Designing a minibinder against a Flavobacteriales DUF4168 domain-containing protein

Target sequence: MKNIVFILVALITLNAFAQTDDAYTKNVKKALELYKGSPSLDLIAKDAFAKVPQNKMSNPELQKALTNAKNNAYADAISRFKEHFTADEMAEIVKDLSVKKESYSGTTNNFTRQWGISQRKYITEINELYKKFQQ

Starting binder: DEEEAKALVKEFNKLMDSGKLTEEDKEDGRKWFELALKYRNEVGSMSMYIQILKIAVNFAKFMAN

A model of the two together, with the target as the first chain:
């Protein structure tokens, strides 16, 4: 039953990426999948709500808010990445992350920094949703 | 658990003091750590506190190389 909530959030996230499915966005998705420095947004939300009962998790307002939080984080990240990285640089980030290394390029390091900004916004929003829907 | 959180804090502080991080990266590391503390204090979730601490440590390790 808790898996139903997780599946719904994951499905909506996939649709958001598909709706902005250009080559740049595809490379962003690949880079985030390859980046092992943090869990996915789905896993963050799943862990944050792990002890919340299923009947509260099935609340449609909560599910919509969780979907919006994830979409906002990806939209913020994509906008931020486009301000900092060309399409060629994003492809190079994917290539750099594809190999386990002791040291990554300065461009890849900046990618992790920029992603961290969007992630912290997301985690802050998740915290507020948890407090709101635990009342 | 509390022992895991203490170990992560210790490792994070070691990385922050290592001399291998730029001031910009130290500032980002502090933002991660502050977020972990905010989550612990406001939500009280040990699991999420530990998860955000792991992100902070992994960030510092990634940038220290």
């Amino acid at each position: 039953m808790k898996n139903i909530v997780f599946i719904l959030v994951a499905l909506i996230t996939l649709n958001a990426f598909a709706q902005t499915d250009d080559a740049y966005t595809k490379n962003v998705k690949k880079a985030l999948e390859l980046y092992k420095g943090s869990p996915s947004l789905d896993l963050i939300a799943k862990d944050a709500f792990a002890k919340v009962p299923q009947n509260k998790m099935s609340n449609p307002e909560l599910q919509k808010a969780l979907t919006n939080a994830k979409n906002n984080a990806y939209a913020d990240a994509i906008s931020r990445f486009k301000e900092h990285f060309t399409a060629d640089e994003m492809a190079e980030i994917v290539k750099d992350l594809s190999v386990k290394k002791e040291s990554y390029s300065g461009t890849t390091n900046n990618f992790t920094r920029q992603w961290g900004i969007s992630q912290r916004k997301y985690i802050t929003e998740i915290n507020e949703l948890y407090k709101k829907f635990q009342q | 658990d509390e022992e895991e959180a203490k170990a992560l804090v210790k490792e994070f502080n070691k990385l922050m003091d290592s001399g291998k991080l730029t001031e910009e990266d130290k500032e980002d590391g502090r933002k991660w750590f502050e977020l972990a503390l905010k989550y612990r204090n406001e939500v009280g979730s040990m699991s999420m506190y530990i998860q955000i601490l792991k992100i902070a440590v992994n960030f510092a390790k990634f940038m220290a190389n």

All structures here are computed, and whether a mutation helps, harms or preserves binding is likewise predicted rather than measured.

Problem: Imagine a binder that differs from the parent (the best design so far, initially the starting binder) only by K31Y/Q51L. How would its affinity compare?

Solution: Predicted affinity is far lower, so the parent stays. On binder helix 2, Y31 still touches target R120, without lysine's like charge. On helix 3, L51 keeps glutamine's packing against target P39, I44 and D47 but cannot hydrogen-bond to D47. These contacts do not reveal which mutation is responsible.

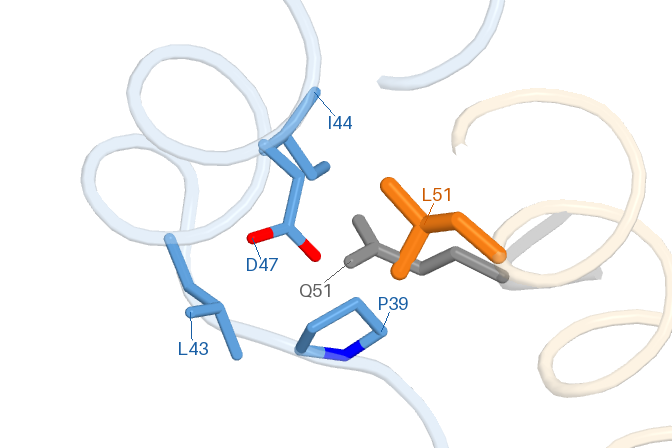
Q51L beside target P39, I44 and D47, with the old side chain gray, the new one orange and target residues blue. Throughout, dashed lines are the polar contacts of just the one model drawn; the text follows the consensus of the predictions, so the two can differ.

Problem: Is the W32Q/F62Y variant worse at binding than the parent?

Solution: Yes, it is predicted to be worse. Binder W32 covers target G116, Q119, R120 and I123, whereas glutamine reaches only R120. Binder F62 nestles among target Y35, L97, Y104, T108, N109 and T112, whereas tyrosine retains only Y35 and Y104. Both mutations add polarity and plausibly sacrifice buried surface.

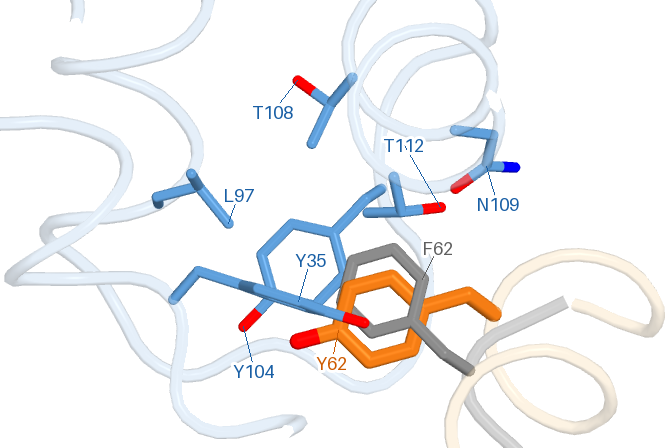
F62Y among target Y35, L97, Y104 and T112.

Problem: Does E24T/D28P/N58A strengthen or weaken the complex?

Solution: It greatly weakens the modelled complex, leaving no reliable placement. The mutations remove binder E24's salt bridge to target R113, D28's bridges to R113 and R120, and the N58 side chain beside target G37. Proline may also distort helix 2.

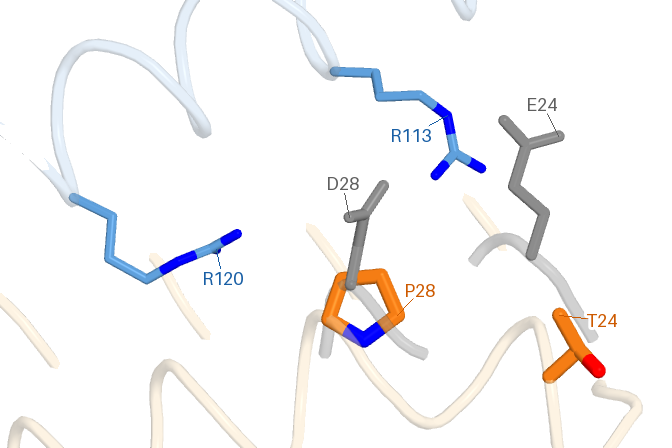
D28P and E24T near target R113 and R120.

Problem: Is W32F/E42W/M48H worth making?

Solution: Probably not; predicted binding falls sharply and the docking becomes uncertain. Binder position 32 gets a smaller ring, position 42 gives up the acid paired with target K131, and a polar ring replaces the flexible methionine against target D47 and A48. Any could contribute.

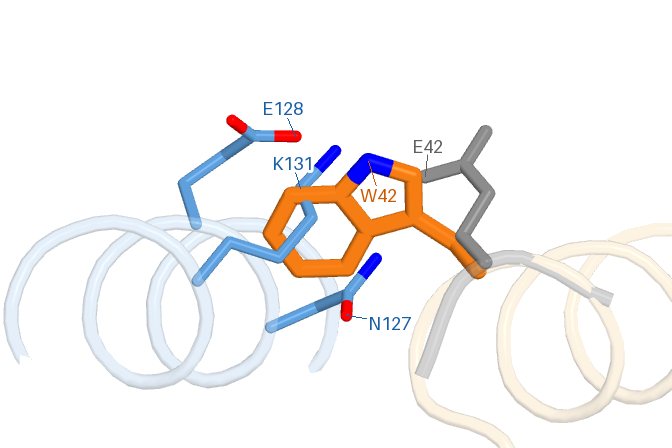
E42W, overlaid on the parent's pose, near target N127, E128 and K131.

Problem: Is E24D/K31E/Y39R worth pursuing for binding?

Solution: No, it is predicted to bind far worse. Binder E31 gains a salt bridge to target R120, but the shorter D24 scarcely reaches R113, and R39 keeps tyrosine's contact with N127 while losing I123. One favorable charge pair does not rescue the combination.

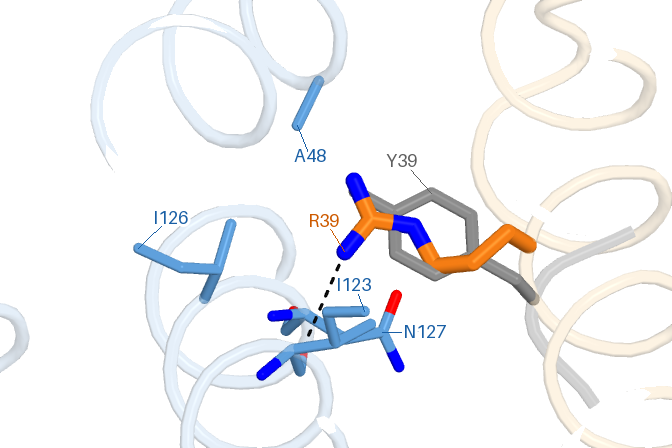
Y39R beside target I123 and N127.

Problem: Imagine the parent with E42K/M63S/N65A. How would its affinity compare?

Solution: Much lower affinity is expected. Binder K42 loses glutamate's links to target N127 and K131, and would share K131's charge. Near the binder's C-terminus, S63 only grazes target N109, and A65 lets go of the loop residues E102 and S103. The smaller side chains probably loosen this end.

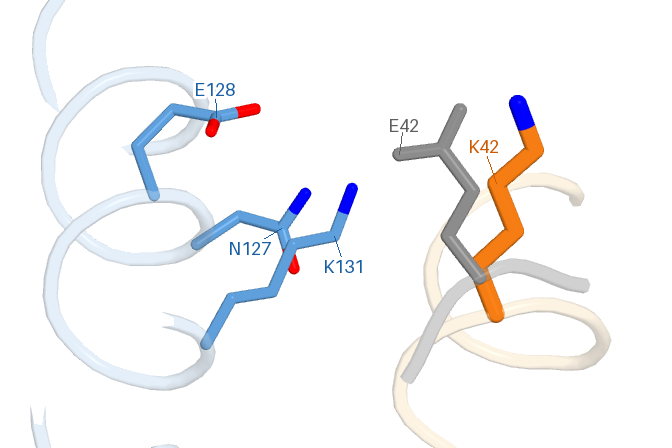
E42K near target N127, E128 and K131.

Problem: Does K38L/I55E bind worse than the parent?

Solution: Yes, far worse in the prediction. Binder L38 settles against target N127, which lysine only brushed. E55 keeps isoleucine's contact with target P39 but loses S38. An unpaired charge beside that proline may be costly.

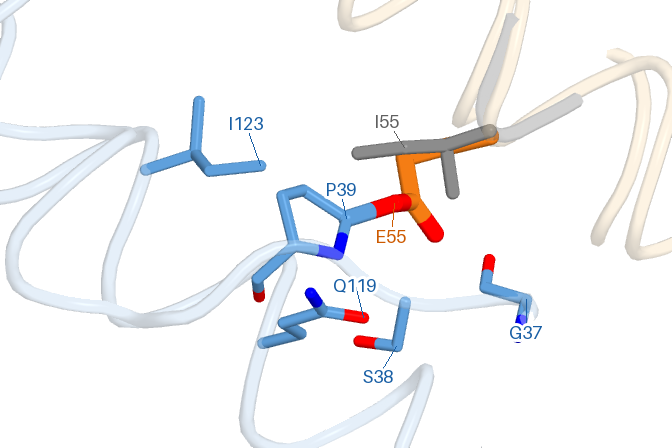
I55E near target G37, S38 and P39.

Problem: Does S45N/Q51L strengthen or weaken the complex?

Solution: It is predicted to strengthen it, and this variant becomes the parent. In the binder's loop, N45 hydrogen-bonds to the backbone of target A48, where serine made no lasting contact. L51 again lies against target P39 and I44, nonpolar partners that should suit leucine. Since Q51L also appeared in round 1, K31Y now looks the likelier liability there, though N45 could be compensating here.

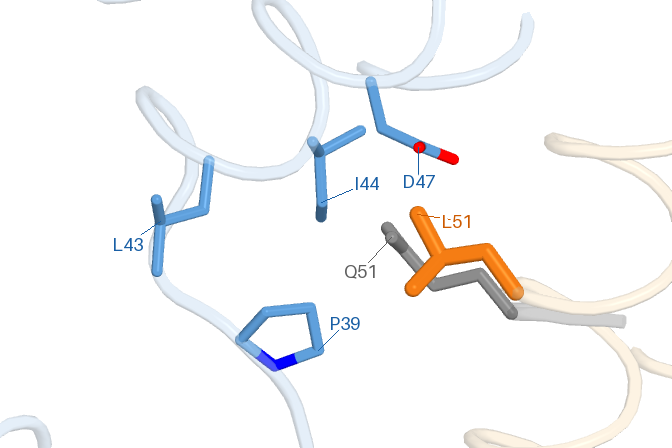
Q51L against target P39, L43, I44 and D47.

Problem: Is W32D/M48I/N65E worth trying on the new parent?

Solution: Probably not; computed binding drops steeply, with no dependable pose. A small acid replaces the binder's broad tryptophan, a branched side chain replaces methionine against target D47 and A48, and E65 brings like charge toward target E102. All are plausible causes.

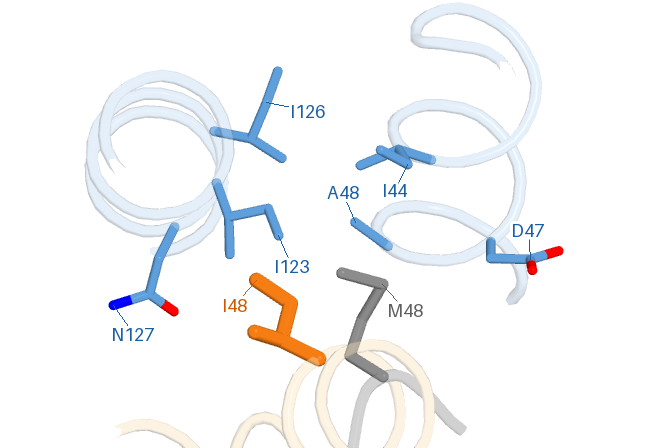
M48I near target I44, D47 and A48.

Problem: Is E24D/W32R/L51F worth pursuing?

Solution: No, predicted binding is far worse. Binder D24 again falls short of target R113. R32 hydrogen-bonds to target Q119, but forfeits tryptophan's packing and puts positive charge beside R120. F51 adds contact with target L43, yet neighboring binder residues 52, 55 and 58 lose contacts, perhaps displaced by its bulk.

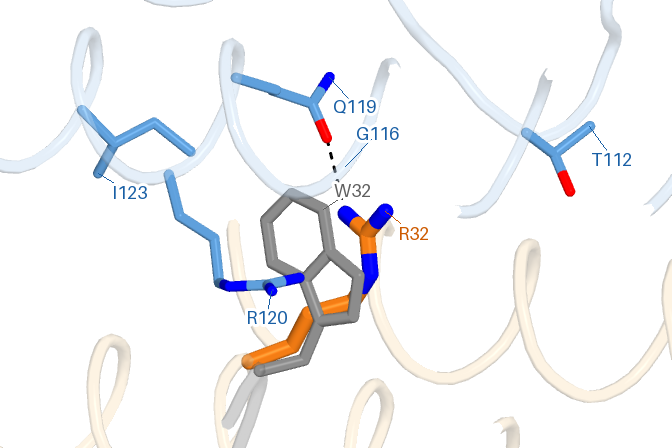
W32R near target G116, Q119, R120 and I123.

Problem: Suppose a binder differs from the parent only by Y39R/I55S. How would its affinity compare?

Solution: Modelled affinity is much lower. Binder R39 finds a hydrogen bond to target T124 but loses tyrosine's hold on I123. S55 hardly touches the target loop where isoleucine rested on S38 and P39, suggesting serine is too small.

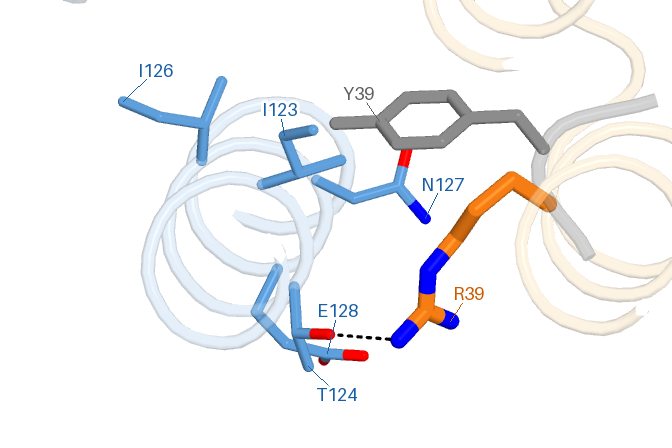
Y39R beside target I123, T124 and N127.

Problem: Is E24Y/Y39N/I55T a worse binder than the parent?

Solution: No, it is predicted to be better and becomes the parent. Binder Y24 trades a salt bridge for packing on target R113. N39 hydrogen-bonds to target N127 but leaves I123, while T55, branched like isoleucine, keeps target S38 and P39. Binder V43, N45 and M48 gain contacts with target N127, Y130 and I44, respectively. That closer fit may explain the gain, since the mutated positions offer no obvious reason.

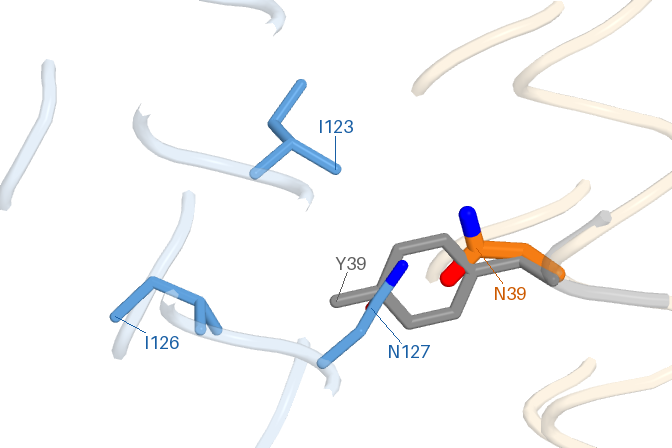
Y39N near target I123, I126 and N127.

Problem: Does L35Y/E42D/N65Q strengthen or weaken the complex?

Solution: It weakens the predicted complex greatly. The binder's new tyrosine keeps leucine's packing on target R120 and I123 and adds hydrogen bonds, yet binder D28 and K31 lose their hold on R120, possibly through crowding. Q65 loses the hydrogen bond to target S103. Neither acid at position 42 makes steady contact.

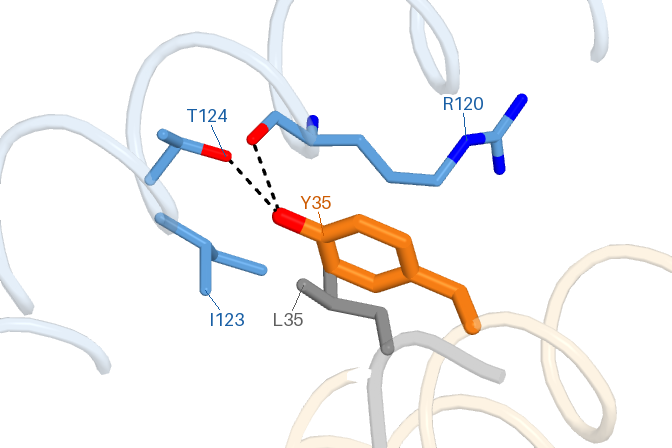
L35Y beside target R120, I123 and T124.

Problem: Is W32Y/N39W/E42D worth making?

Solution: Probably, yes. A gain in binding is predicted, and this variant becomes the parent. Binder W39 spreads across target A48, I123, I126, N127 and Y130, where asparagine only hydrogen-bonded to N127. Y32 covers less than tryptophan but still packs against target R120 and hydrogen-bonds to Q119. D42 now forms a salt bridge with target K131. Filling the largely hydrophobic patch at position 39 is an appealing explanation, though no variant isolates it.

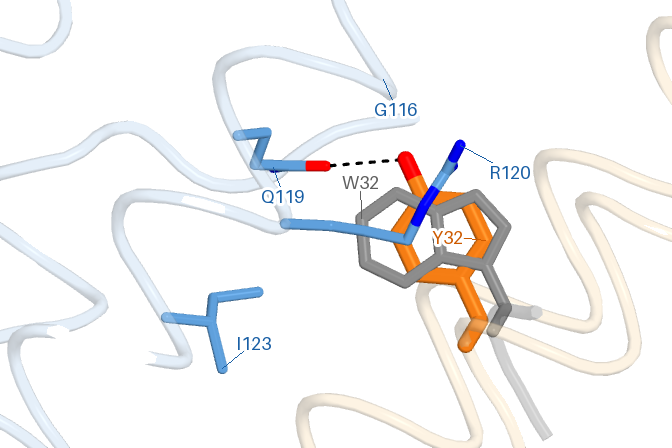
W32Y beside target G116, Q119, R120 and I123.

Problem: Is D25A/K31S/L51H worth pursuing for binding?

Solution: No, it is expected to bind worse. Binder A25 loses the salt bridge to target R113, although D28 picks one up, and S31 still touches R120. H51 hydrogen-bonds to target D47 but brings polarity against P39 and I44. Binder D42 also loses its bridge to K131, so the cause is unclear.

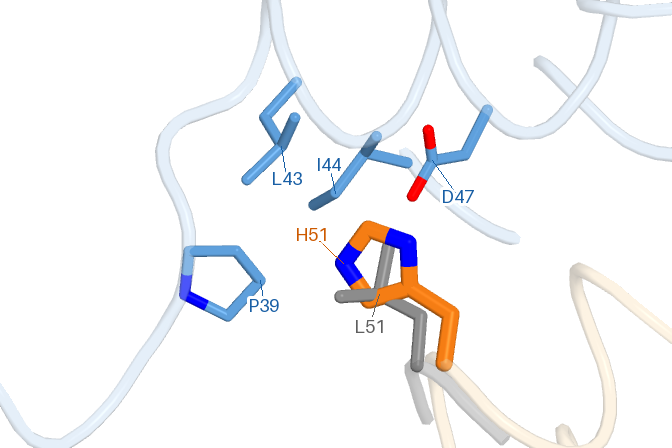
L51H among target P39, L43, I44 and D47.

Problem: Imagine changing only L35D/W39L/N65H. How would affinity compare with the parent's?

Solution: It is predicted to be far lower. Binder D35 abandons target I123 and hardly reaches R120, L39 retains only N127 from tryptophan's patch, and H65 loses the hydrogen bonds to target E102 and S103. Lost nonpolar coverage probably matters.

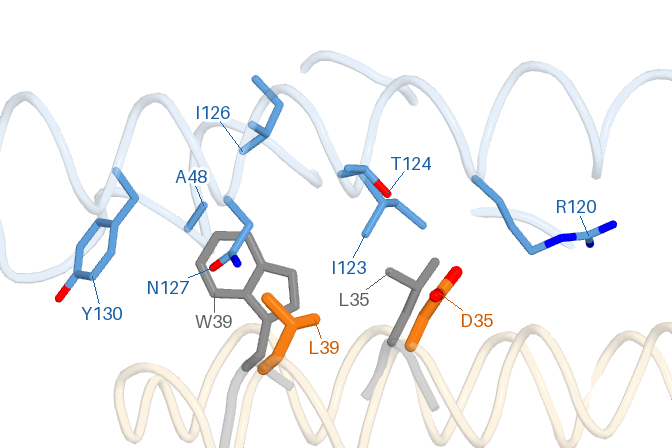
W39L and L35D near target R120, I123, I126, N127 and Y130.

Problem: Is D28Q/S47A/N58L worse at binding than the parent?

Solution: No, they are predicted to be comparable, and the parent stays. Binder Q28 replaces a salt bridge to target R120 with a hydrogen bond. A47, like serine, only skims target D47, and L58 touches G37 as asparagine did. Largely preserved contacts fit the unchanged result.

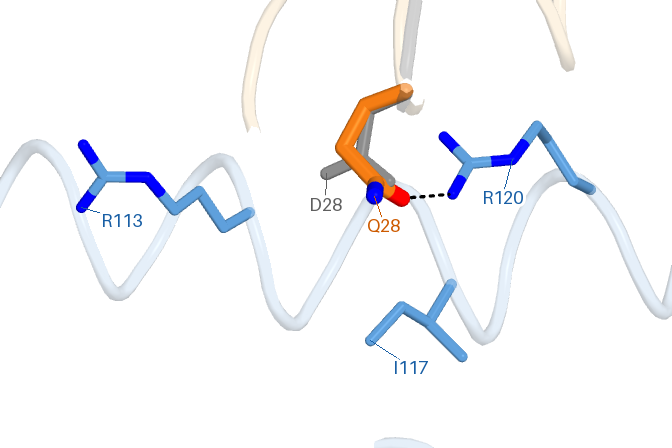
D28Q near target R113, I117 and R120.

The best design comes from round 14 and carries E24Y/W32Y/Y39W/E42D/S45N/Q51L/I55T. Its modelled interface is confident, and it is predicted to bind far better than the starting binder.

Final binder: DEEEAKALVKEFNKLMDSGKLTEYDKEDGRKYFELALKWRNDVGNMSMYILILKTAVNFAKFMAN

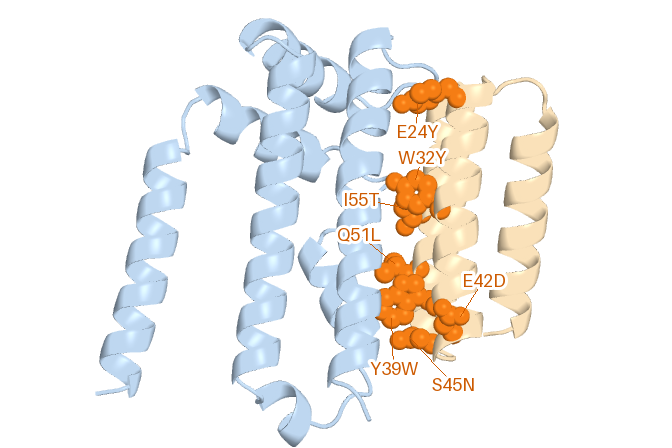
The final complex, with the target pale blue, the binder pale orange and side chains that differ from the start as orange spheres.

The predictions favor a binder that covers the target's nonpolar surface around I123, with tryptophan or tyrosine at binder position 32, leucine at 35, tryptophan at 39 and isoleucine at 52. Helix 3 appears to suit leucine at 51 against target P39 and I44, threonine or isoleucine at 55, and phenylalanine at 62 among target Y35, L97 and Y104.

Around this packing, the favored design places binder Y24 and D25 against target R113, D28 against R120, and D42 against K131, while N45 and N65 hydrogen-bond to the target's backbone. Binder positions 28, 47 and 58 tolerate at least one combined change.

The predictions discourage charged residues at binder positions 32, 35, 39 and 55, aspartate at 24 and proline within helix 2. Every replacement of K31 also accompanies a predicted loss, despite its like charge with target R120. Because mutations always come in groups, these preferences remain inferences.